# Side-chain recognition between a nanobody and FlgD

The target is the basal-body rod modification protein FlgD from Gammaproteobacteria, a protein involved in assembling the flagellar hook.

Target sequence, which may be one domain of the protein: MAINDVSSSASVLDQYRTPTTTEEKTNELGRNAFLELMVAQLNNQNPLEPTDNQAFVAQLAQFSQVEGLDNLNTTAESMMSQFTSNAALQASSLVGQSVIVEGNTTGLLLSGGVVSGYADVPDSAADMTLSIEDENGVLLEQIPLGNHDAGSMSVRWDGYNLMVDGDIVNLDRSKLNAPQYLTDENGDTILDSNGEPVPAVYAAGEYNFKLNATIGGEAEELDMQMSSRVDSVTMSAGGSVTLNLTGGQRASMDQIKQILDA

Starting nanobody (VHH) sequence: QVQLVESGGALVQPGGSLRLSCAASGRTFVEYIMRWYRQAPGKEREWVAYITGLSSLNLYEDSVKGRFTISRDDARNTVYLQMNSLKPEDTAVYYCAANDVSIPESKTYWGQGTQVTVSS

Backbone model:
């Protein structure tokens, strides 16, 4: 679709190409109308169809990048053919899914949400400890997890409760840095509108997770692999596919270790 | 997508107890906040209870506080509503609802409902 009846500092969403003939003028009007419709759809998006909008946003971004190359029509056709692949179709199916990105130790906690991570425990492990750090690397909690057999280990955390392998851990909150309930300046427990103590839940944000254990008598740090939700997919020139993850992180398909919500 | 199926609705006398269940299928359950709603005949659907993915925050509508308890069993992908000291005013169709809080404007998934009747 053609873009561009606006060639200056006007919004890119209102762009319109300068017409040269009746046929070219008609094509440019069609491109601009398409873009205006896409913007209107994005502004009126029904939350029930987020996958369709993310695909539209990716196509719009790519279309805008190619607009500067319209003067080289054969180049535009070559770039479009490079983007037609099963990998791109497979990647678009990941939108809305949770994935494990190789080497990712950071979890994004949304308000009311859960961060999830996995570790491979190579042999029977003892004295496991989960360390949770804020985005600046400041240690927030060290939680003893006890022993774990060899195999996959899952960890989930919502800023208050911790789940390991599907079971909520019975935390001794007297040994945690965070209190069980919020308190005011006088040390009095803060109550909600229903008179109930307010849990001291860690705020939404990015957190780093580290896992240490004793394996074979040696202290070991195990690699935590944190999951992320795929927000959108971007196709780049040259045929590569980029996954845009919640929180702004980006990953290539090669970096995906596991898909959790198949 | 998540599919929700409620069960446990029954006829019960005032002062009695019931436990409702909401079984979820599909995606990873702990990433969803879970809620109970109810709708009495001729009235709007109203919120009853709310629970976060790992049960860190449990909230209740004022009229059920102290009598109802929401809980979840994430290994079985199931949410419960324990209802004690039931009153005739609790008569309604009870619905389970879920939202995926890993995305900002998530879709609400609804169950089909289960009937609770409190009468002498």
């Amino acid at each position: 679709m053609a873009i561009n009846d606006v060639s200056s500092s006007a919004s890119v969403l209102d762009q319109y190409r300068t017409p040269t003939t009746t046929e070219e003028k008609t094509n440019e009007l069609g491109r601009n109308a398409f873009l205006e419709l896409m913007v209107a759809q994005l502004n009126n998006q029904n939350p029930l169809e987020p996958t369709d909008n993310q695909a539209f946003v990716a196509q719009l971004a790519q279309f805008s990048q190619v607009e500067g190359l319209d003067n080289l029509n054969t180049t535009a056709e070559s770039m479009m053919s490079q983007f037609t692949s099963n990998a791109a179709l497979q990647a678009s199916s990941l939108v809305g899914q949770s994935v494990i990105v190789e080497g990712n130790t950071t979890g994004l906690l949304l308000s009311g949400g859960v961060v999830s991570g996995y570790a491979d425990v190579p042999d029977s492990a003892a004295d496991m400890t989960l360390s949770i750090e804020d985005e600046n690397g400041v240690l927030l909690e060290q939680i003893p997890l006890g022993n774990h057999d060899a195999g996959s280990m899952s960890v989930r955390w919502d800023g208050y409760n911790l789940m390991v392998d599907g079971d909520i851990v019975n935390l001794d909150r007297s040994k945690l840095n965070a209190p069980q309930y919020l308190t005011d300046e006088n040390g009095d427990t803060i109550l909600d509108s229903n008179g109930e103590p307010v849990p001291a839940v860690y705020a939404a944000g990015e957190y780093n997770f580290k896992l240490n254990a004793t394996i074979g008598g040696e202290a070991e740090e195990l690699d935590m692999q944190m999951s992320s939700r795929v927000d959108s997919v971007t196709m780049s020139a040259g045929g590569s596919v980029t996954l845009n993850l919640t929180g702004g992180q980006r990953a290539s398909m090669d970096q995906i270790k596991q898909i959790l919500d198949a | 997508q998540v599919q929700l199926v409620e069960s446990g609705g029954a006829l019960v006398q005032p002062g009695g107890s019931l436990r409702l269940s909401c079984a979820a299928s599909g995606r990873t359950f702990v990433e969803y906040i879970m809620r109970w709603y109810r709708q009495a005949p001729g009235k709007e659907r109203e919120w009853v209870a709310y629970i976060t993915g790992l049960s860190s925050l449990n909230l209740y509508e004022d009229s059920v506080k102290g009598r109802f308890t929401i809980s979840r069993d994430d290994a079985r992908n199931t949410v419960y509503l324990q209802m004690n000291s039931l009153k005739p005013e609790d008569t309604a169709v009870y619905y389970c609802a879920a939202n995926d809080v890993s995305i900002p404007e998530s879709k609400t998934y609804w169950g089909q409902g289960t009937q609770v009747t409190v009468s002498s």

The modelled site on FlgD consists mostly of loops. It includes a glycine-rich stretch from Leu110 to Val114, a mixed polar and hydrophobic segment from Arg156 to Met163, and the charged residues Glu196, Arg229 and Asp261. Numbering is sequential along each chain and follows no antibody scheme.

All structures and changes in binding described here are computed predictions, and none has been confirmed by measurement. Each design makes one replacement in the parent, meaning the best nanobody so far, and is compared with it.

## 1. p.Asn99Glu

Glutamate replaces Asn99 in the nanobody's CDR3, adding length and a negative charge. The starting design has no reliable pose, so the asparagine's contacts are unknown.

The replacement is predicted to strengthen binding and is carried forward. Glu99 makes no consistent contact with FlgD, so any benefit may be indirect, perhaps through the conformation of the loop.

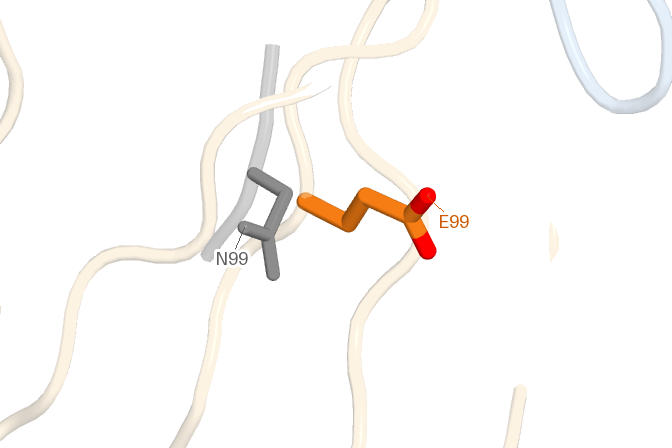
Close-up of p.Asn99Glu, with the old side chain gray and the new one orange; target residues, blue in other close-ups, are too distant to be drawn. Each close-up shows one of several predicted models, with close polar atoms joined by dashes; the discussion ignores those that don't recur across predictions.

## 2. p.Glu31Asp

Glu31 in CDR1 forms a salt bridge with target Arg229. Aspartate keeps the charge on a side chain one methylene shorter.

This design is a better predicted binder and becomes the parent. Asp31 gives up the salt bridge and only grazes target Val114, a change in contacts that does not explain the gain.

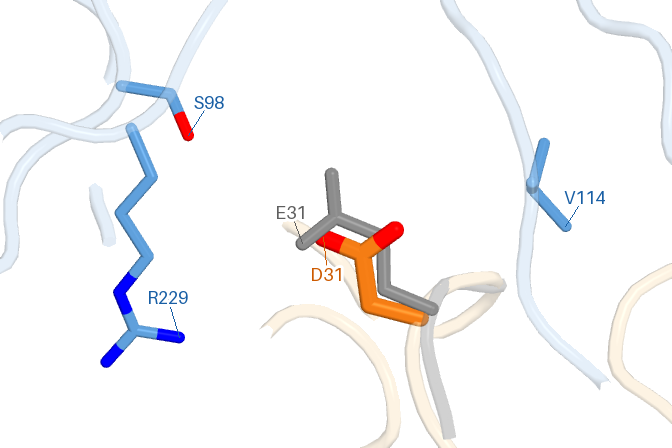
The p.Glu31Asp replacement with target Ser98, Val114 and Arg229.

## 3. p.Ile33Leu

Ile33 in CDR1, which rests against target Gly112, is exchanged for its isomer leucine.

Predicted binding weakens greatly, and Ile33 stays. Leu33 finds no lasting partner on FlgD. Elsewhere, binder Ser56 loses its hydrogen bond to the backbone of target Asn161, and binder Lys65 loses its packing and salt bridge with target Glu196. Glycine leaves the backbone exposed, and isoleucine's branch near the main chain may fit that surface in a way that steadies the wider interface.

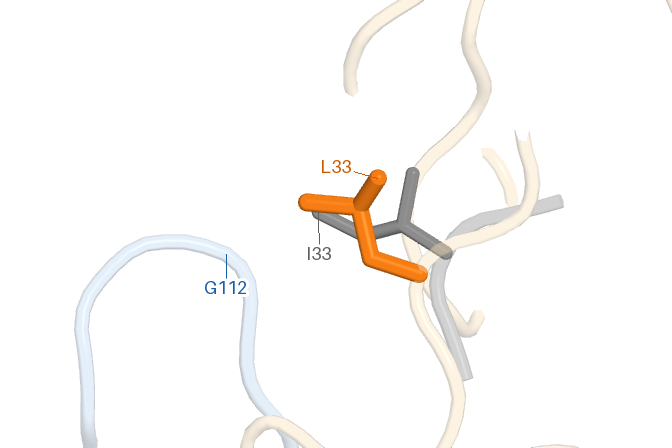
The p.Ile33Leu replacement with target Gly112.

## 4. p.Gly53Lys

Gly53 in CDR2 makes only glancing contact with target Val114. Lysine introduces a long, positively charged side chain.

The result is a far poorer predicted binder, and the parent keeps glycine. The variant cannot be placed reliably on FlgD. Lysine may lack room here, or the loop may need a backbone conformation that glycine adopts more easily.

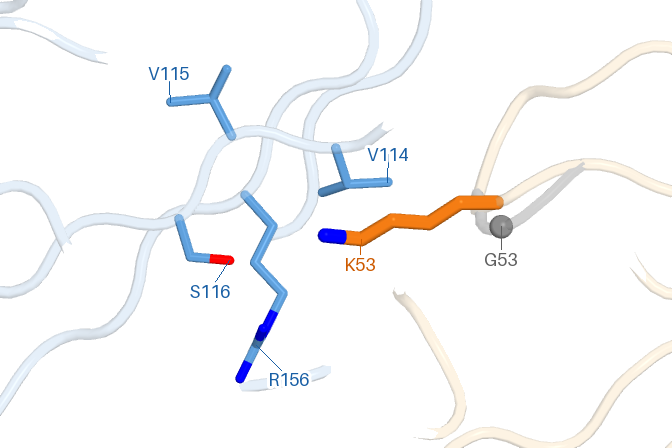
The p.Gly53Lys variant laid onto the parent's pose, with target Val114, Val115, Ser116 and Arg156.

## 5. p.Arg27Met

Arg27 in CDR1 lies against target Asp261. Methionine is also long and flexible but carries no charge.

The replacement is predicted to weaken binding and is set aside. Met27 merely brushes target Asp261 and Ala262, and the hydrogen bond from binder Ser56 to the backbone of target Asn161 disappears. A positive side chain probably suits this acidic end of the target chain better.

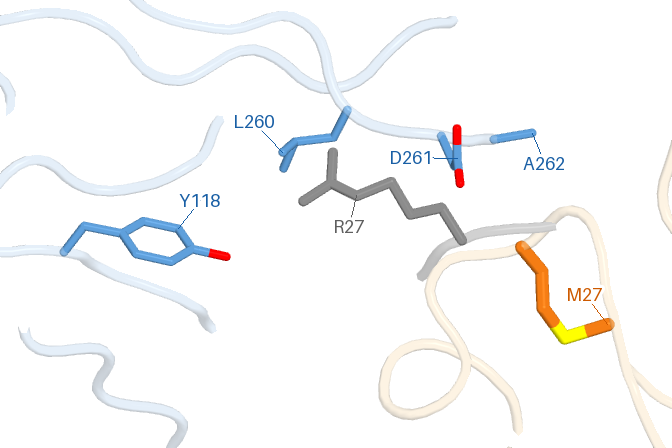
The p.Arg27Met replacement with target Tyr118, Leu260, Asp261 and Ala262.

## 6. p.Val30Ser

Small, polar serine takes the place of Val30 in CDR1, which packs against target Val114 and Arg156.

This design is a poorer predicted binder, so valine is retained. Ser30 scarcely reaches either residue. Binder Asp31 gains a salt bridge with target Arg156, while binder Lys65 loses its own with target Glu196. The loss of valine's nonpolar packing is the likely cost, and the new ion pair apparently does not make up for it.

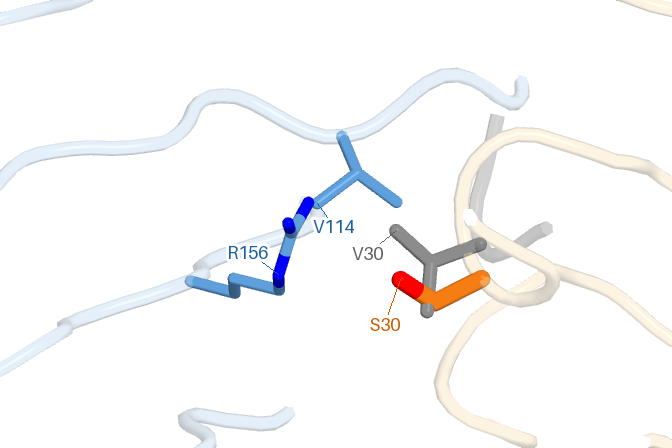
The p.Val30Ser replacement with target Val114 and Arg156.

## 7. p.Ser56Met

Ser56 in CDR2 hydrogen-bonds to target Asp158 and Asn161, including the latter's backbone, and sits against target Tyr160. Methionine substitutes a longer, nonpolar side chain.

A large weakening of binding is predicted, and the parent is unchanged. No dependable pose emerges for the variant. The parent's contacts suggest that this spot needs a compact hydroxyl group, able both to donate and to accept hydrogen bonds.

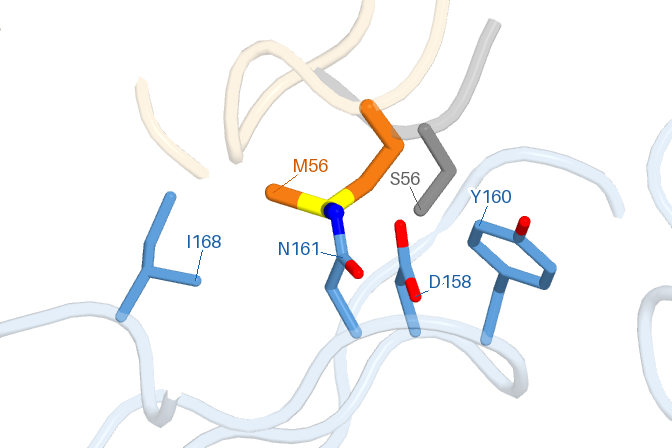
The p.Ser56Met replacement with target Asp158, Tyr160, Asn161 and Ile168.

## 8. p.Ile103Asp

Ile103 in CDR3 leans on target Arg229. Aspartate trades its hydrocarbon surface for a charge opposite to the arginine's.

The change is predicted to weaken binding and is not kept. Asp103 stays against Arg229 and forms a salt bridge with it, but binder Ser102 loses its hydrogen bond to that arginine. Binder Ser56 also loses its bond to the backbone of target Asn161. The ion pair may not repay these losses and the cost of stripping water from a carboxylate.

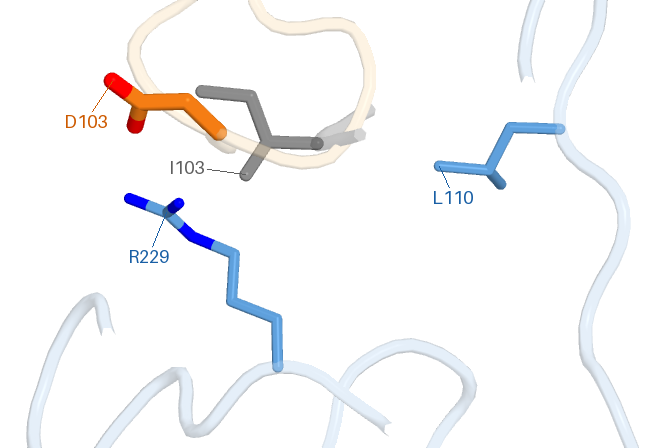
The p.Ile103Asp replacement with target Leu110 and Arg229.

## 9. p.Pro104Ile

Pro104 in CDR3 packs against target Thr246. Isoleucine removes the ring's constraint on the backbone and supplies a branched aliphatic side chain.

A better predicted binder results, and it becomes the parent. Ile104 packs against target Leu110 instead. Pairing two aliphatic side chains plausibly buries more nonpolar surface, although the freer backbone could also contribute.

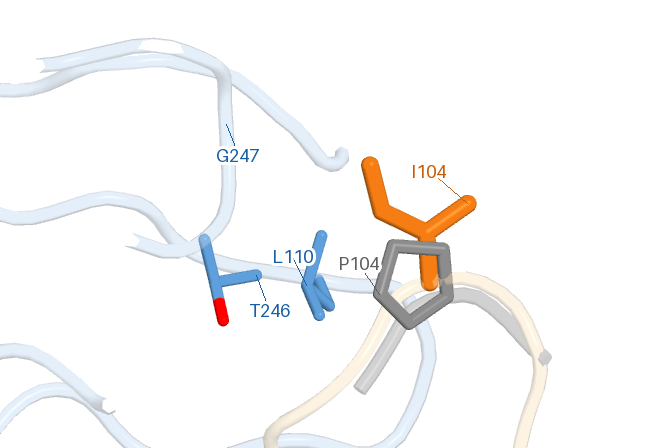
The p.Pro104Ile replacement with target Leu110, Thr246 and Gly247.

## 10. p.Ser55His

Ser55 in CDR2, in light contact with target Asn161, is replaced by the bulkier histidine.

Binding is predicted to weaken, so serine remains. His55 has the same marginal contact with Asn161, but the nanobody shifts on the target. The ring may be hard to accommodate in the parent's pose, though the local contacts offer no clear cause.

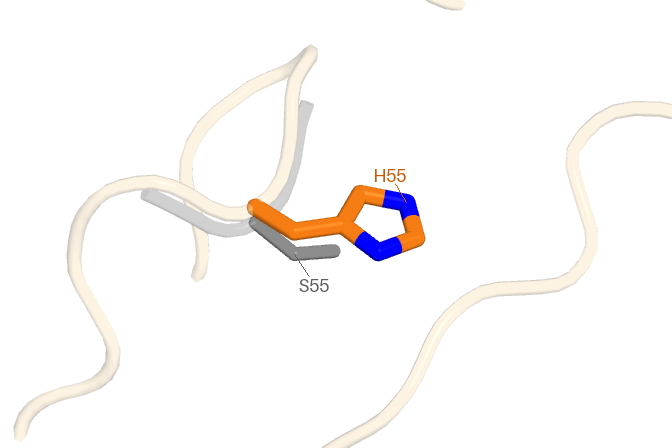
Close-up of p.Ser55His, with the parent laid onto the new pose and no target residue near enough to be drawn.

## 11. p.Thr52Asp

Thr52 in CDR2 just reaches target Asp158. Aspartate is similar in size but negatively charged.

This variant is a poorer predicted binder and is dropped. The nanobody adopts a different pose, in which Asp52 hydrogen-bonds to target Asn161 but lies close to target Asp158. Repulsion between the two carboxylates probably outweighs the added bond.

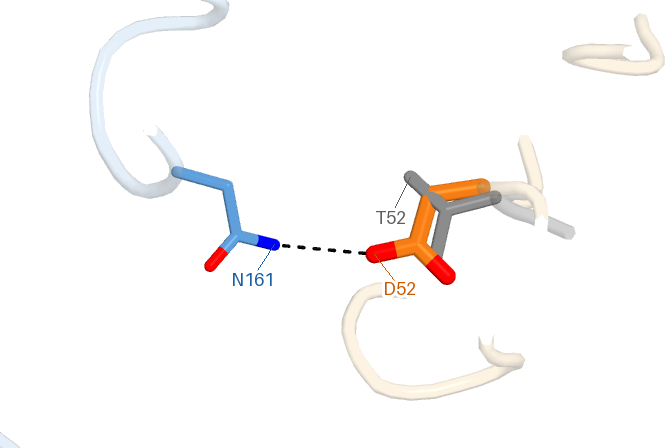
The p.Thr52Asp replacement with target Asn161, the parent laid onto the new pose.

## 12. p.Ser56Asp

Aspartate, short and polar, replaces Ser56, the CDR2 residue that touches target Tyr160 and hydrogen-bonds to target Asp158 and Asn161.

The replacement is predicted to weaken binding severely, and Ser56 is retained. The variant has no trustworthy pose. A carboxylate cannot donate hydrogen bonds and would face the like charge of Asp158. Together with the methionine design, this suggests that serine's small size and hydroxyl group matter more than polarity alone.

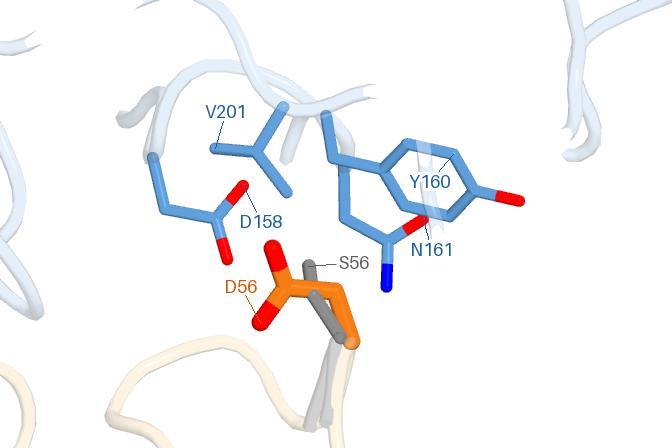
The p.Ser56Asp variant laid onto the parent's pose, with target Asp158, Tyr160, Asn161 and Val201.

## 13. p.Val101Thr

Val101 in CDR3 lies across target Gly112 and Gly113. Threonine has nearly the same shape, with a hydroxyl in place of one methyl group.

The design is a poorer predicted binder, and the parent stands. Thr101 still covers both glycines, but the pose moves: binder Tyr60 gains packing against target Asn194, while binder Val30 loses its packing against target Val114. The glycine surface seems to prefer a fully nonpolar partner of this size.

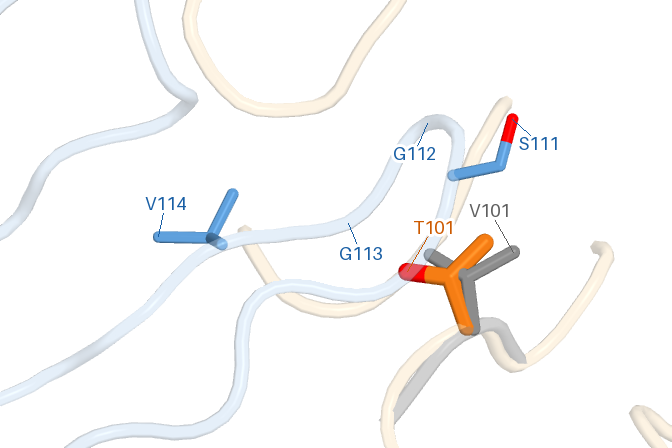
The p.Val101Thr replacement with target Ser111, Gly112, Gly113 and Val114, the parent laid onto the new pose.

## 14. p.Val101Tyr

The same CDR3 valine, in contact with target Gly112 and Gly113, is replaced by the large aromatic side chain of tyrosine.

Predicted binding is much weaker, and valine is kept. The variant's position on FlgD is too uncertain to assign contacts. The ring is probably too bulky for such a close approach to the target backbone, consistent with a preference for a small nonpolar residue.

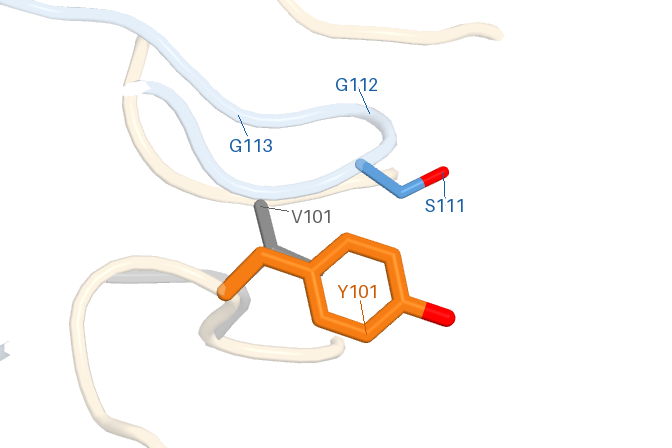
The p.Val101Tyr replacement with target Ser111, Gly112 and Gly113.

## The best design and what FlgD favors

The best of the series is design 9, p.Glu31Asp/p.Asn99Glu/p.Pro104Ile. It is a far better predicted binder than the starting nanobody, and its interface is modelled with moderate confidence.

Its sequence: QVQLVESGGALVQPGGSLRLSCAASGRTFVDYIMRWYRQAPGKEREWVAYITGLSSLNLYEDSVKGRFTISRDDARNTVYLQMNSLKPEDTAVYYCAAEDVSIIESKTYWGQGTQVTVSS

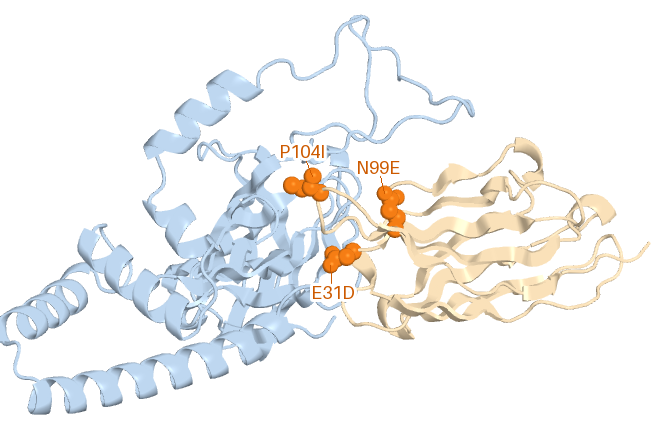
The whole final complex, with FlgD pale blue, the nanobody pale orange and the side chains that differ from the start as orange spheres.

The predictions favor closely fitting aliphatic side chains along the target's glycine-rich loop: binder Ile104 on Leu110, Ile33 on Gly112, Val101 on Gly112 and Gly113, and Val30 on Val114 and nearby Arg156. In CDR2 they favor small, neutral residues at positions 52, 53, 55 and 56, especially Gly53 and the hydrogen-bonding Ser56. Between them, binder Leu54, which is not varied, contacts a broad target patch that includes Val114, Trp157, Met163 and Ile168.

Complementary charges complete the modelled interface, pairing binder Arg27 with target Asp261, framework Lys65 with target Glu196, and binder Asp100 with target Arg229. That arginine also receives a hydrogen bond from binder Ser102 and nonpolar packing from binder Ile103. The nanobody's Asp31 and Glu99 are favored too, for reasons their contacts leave open.

The predictions disfavor added bulk at binder positions 53, 55, 56 and 101, acidic residues near target Asp158, and loss of the positive charge at position 27. They also argue against changing the branching of Ile33 or making positions 30, 101 and 103 polar, even when a new salt bridge results.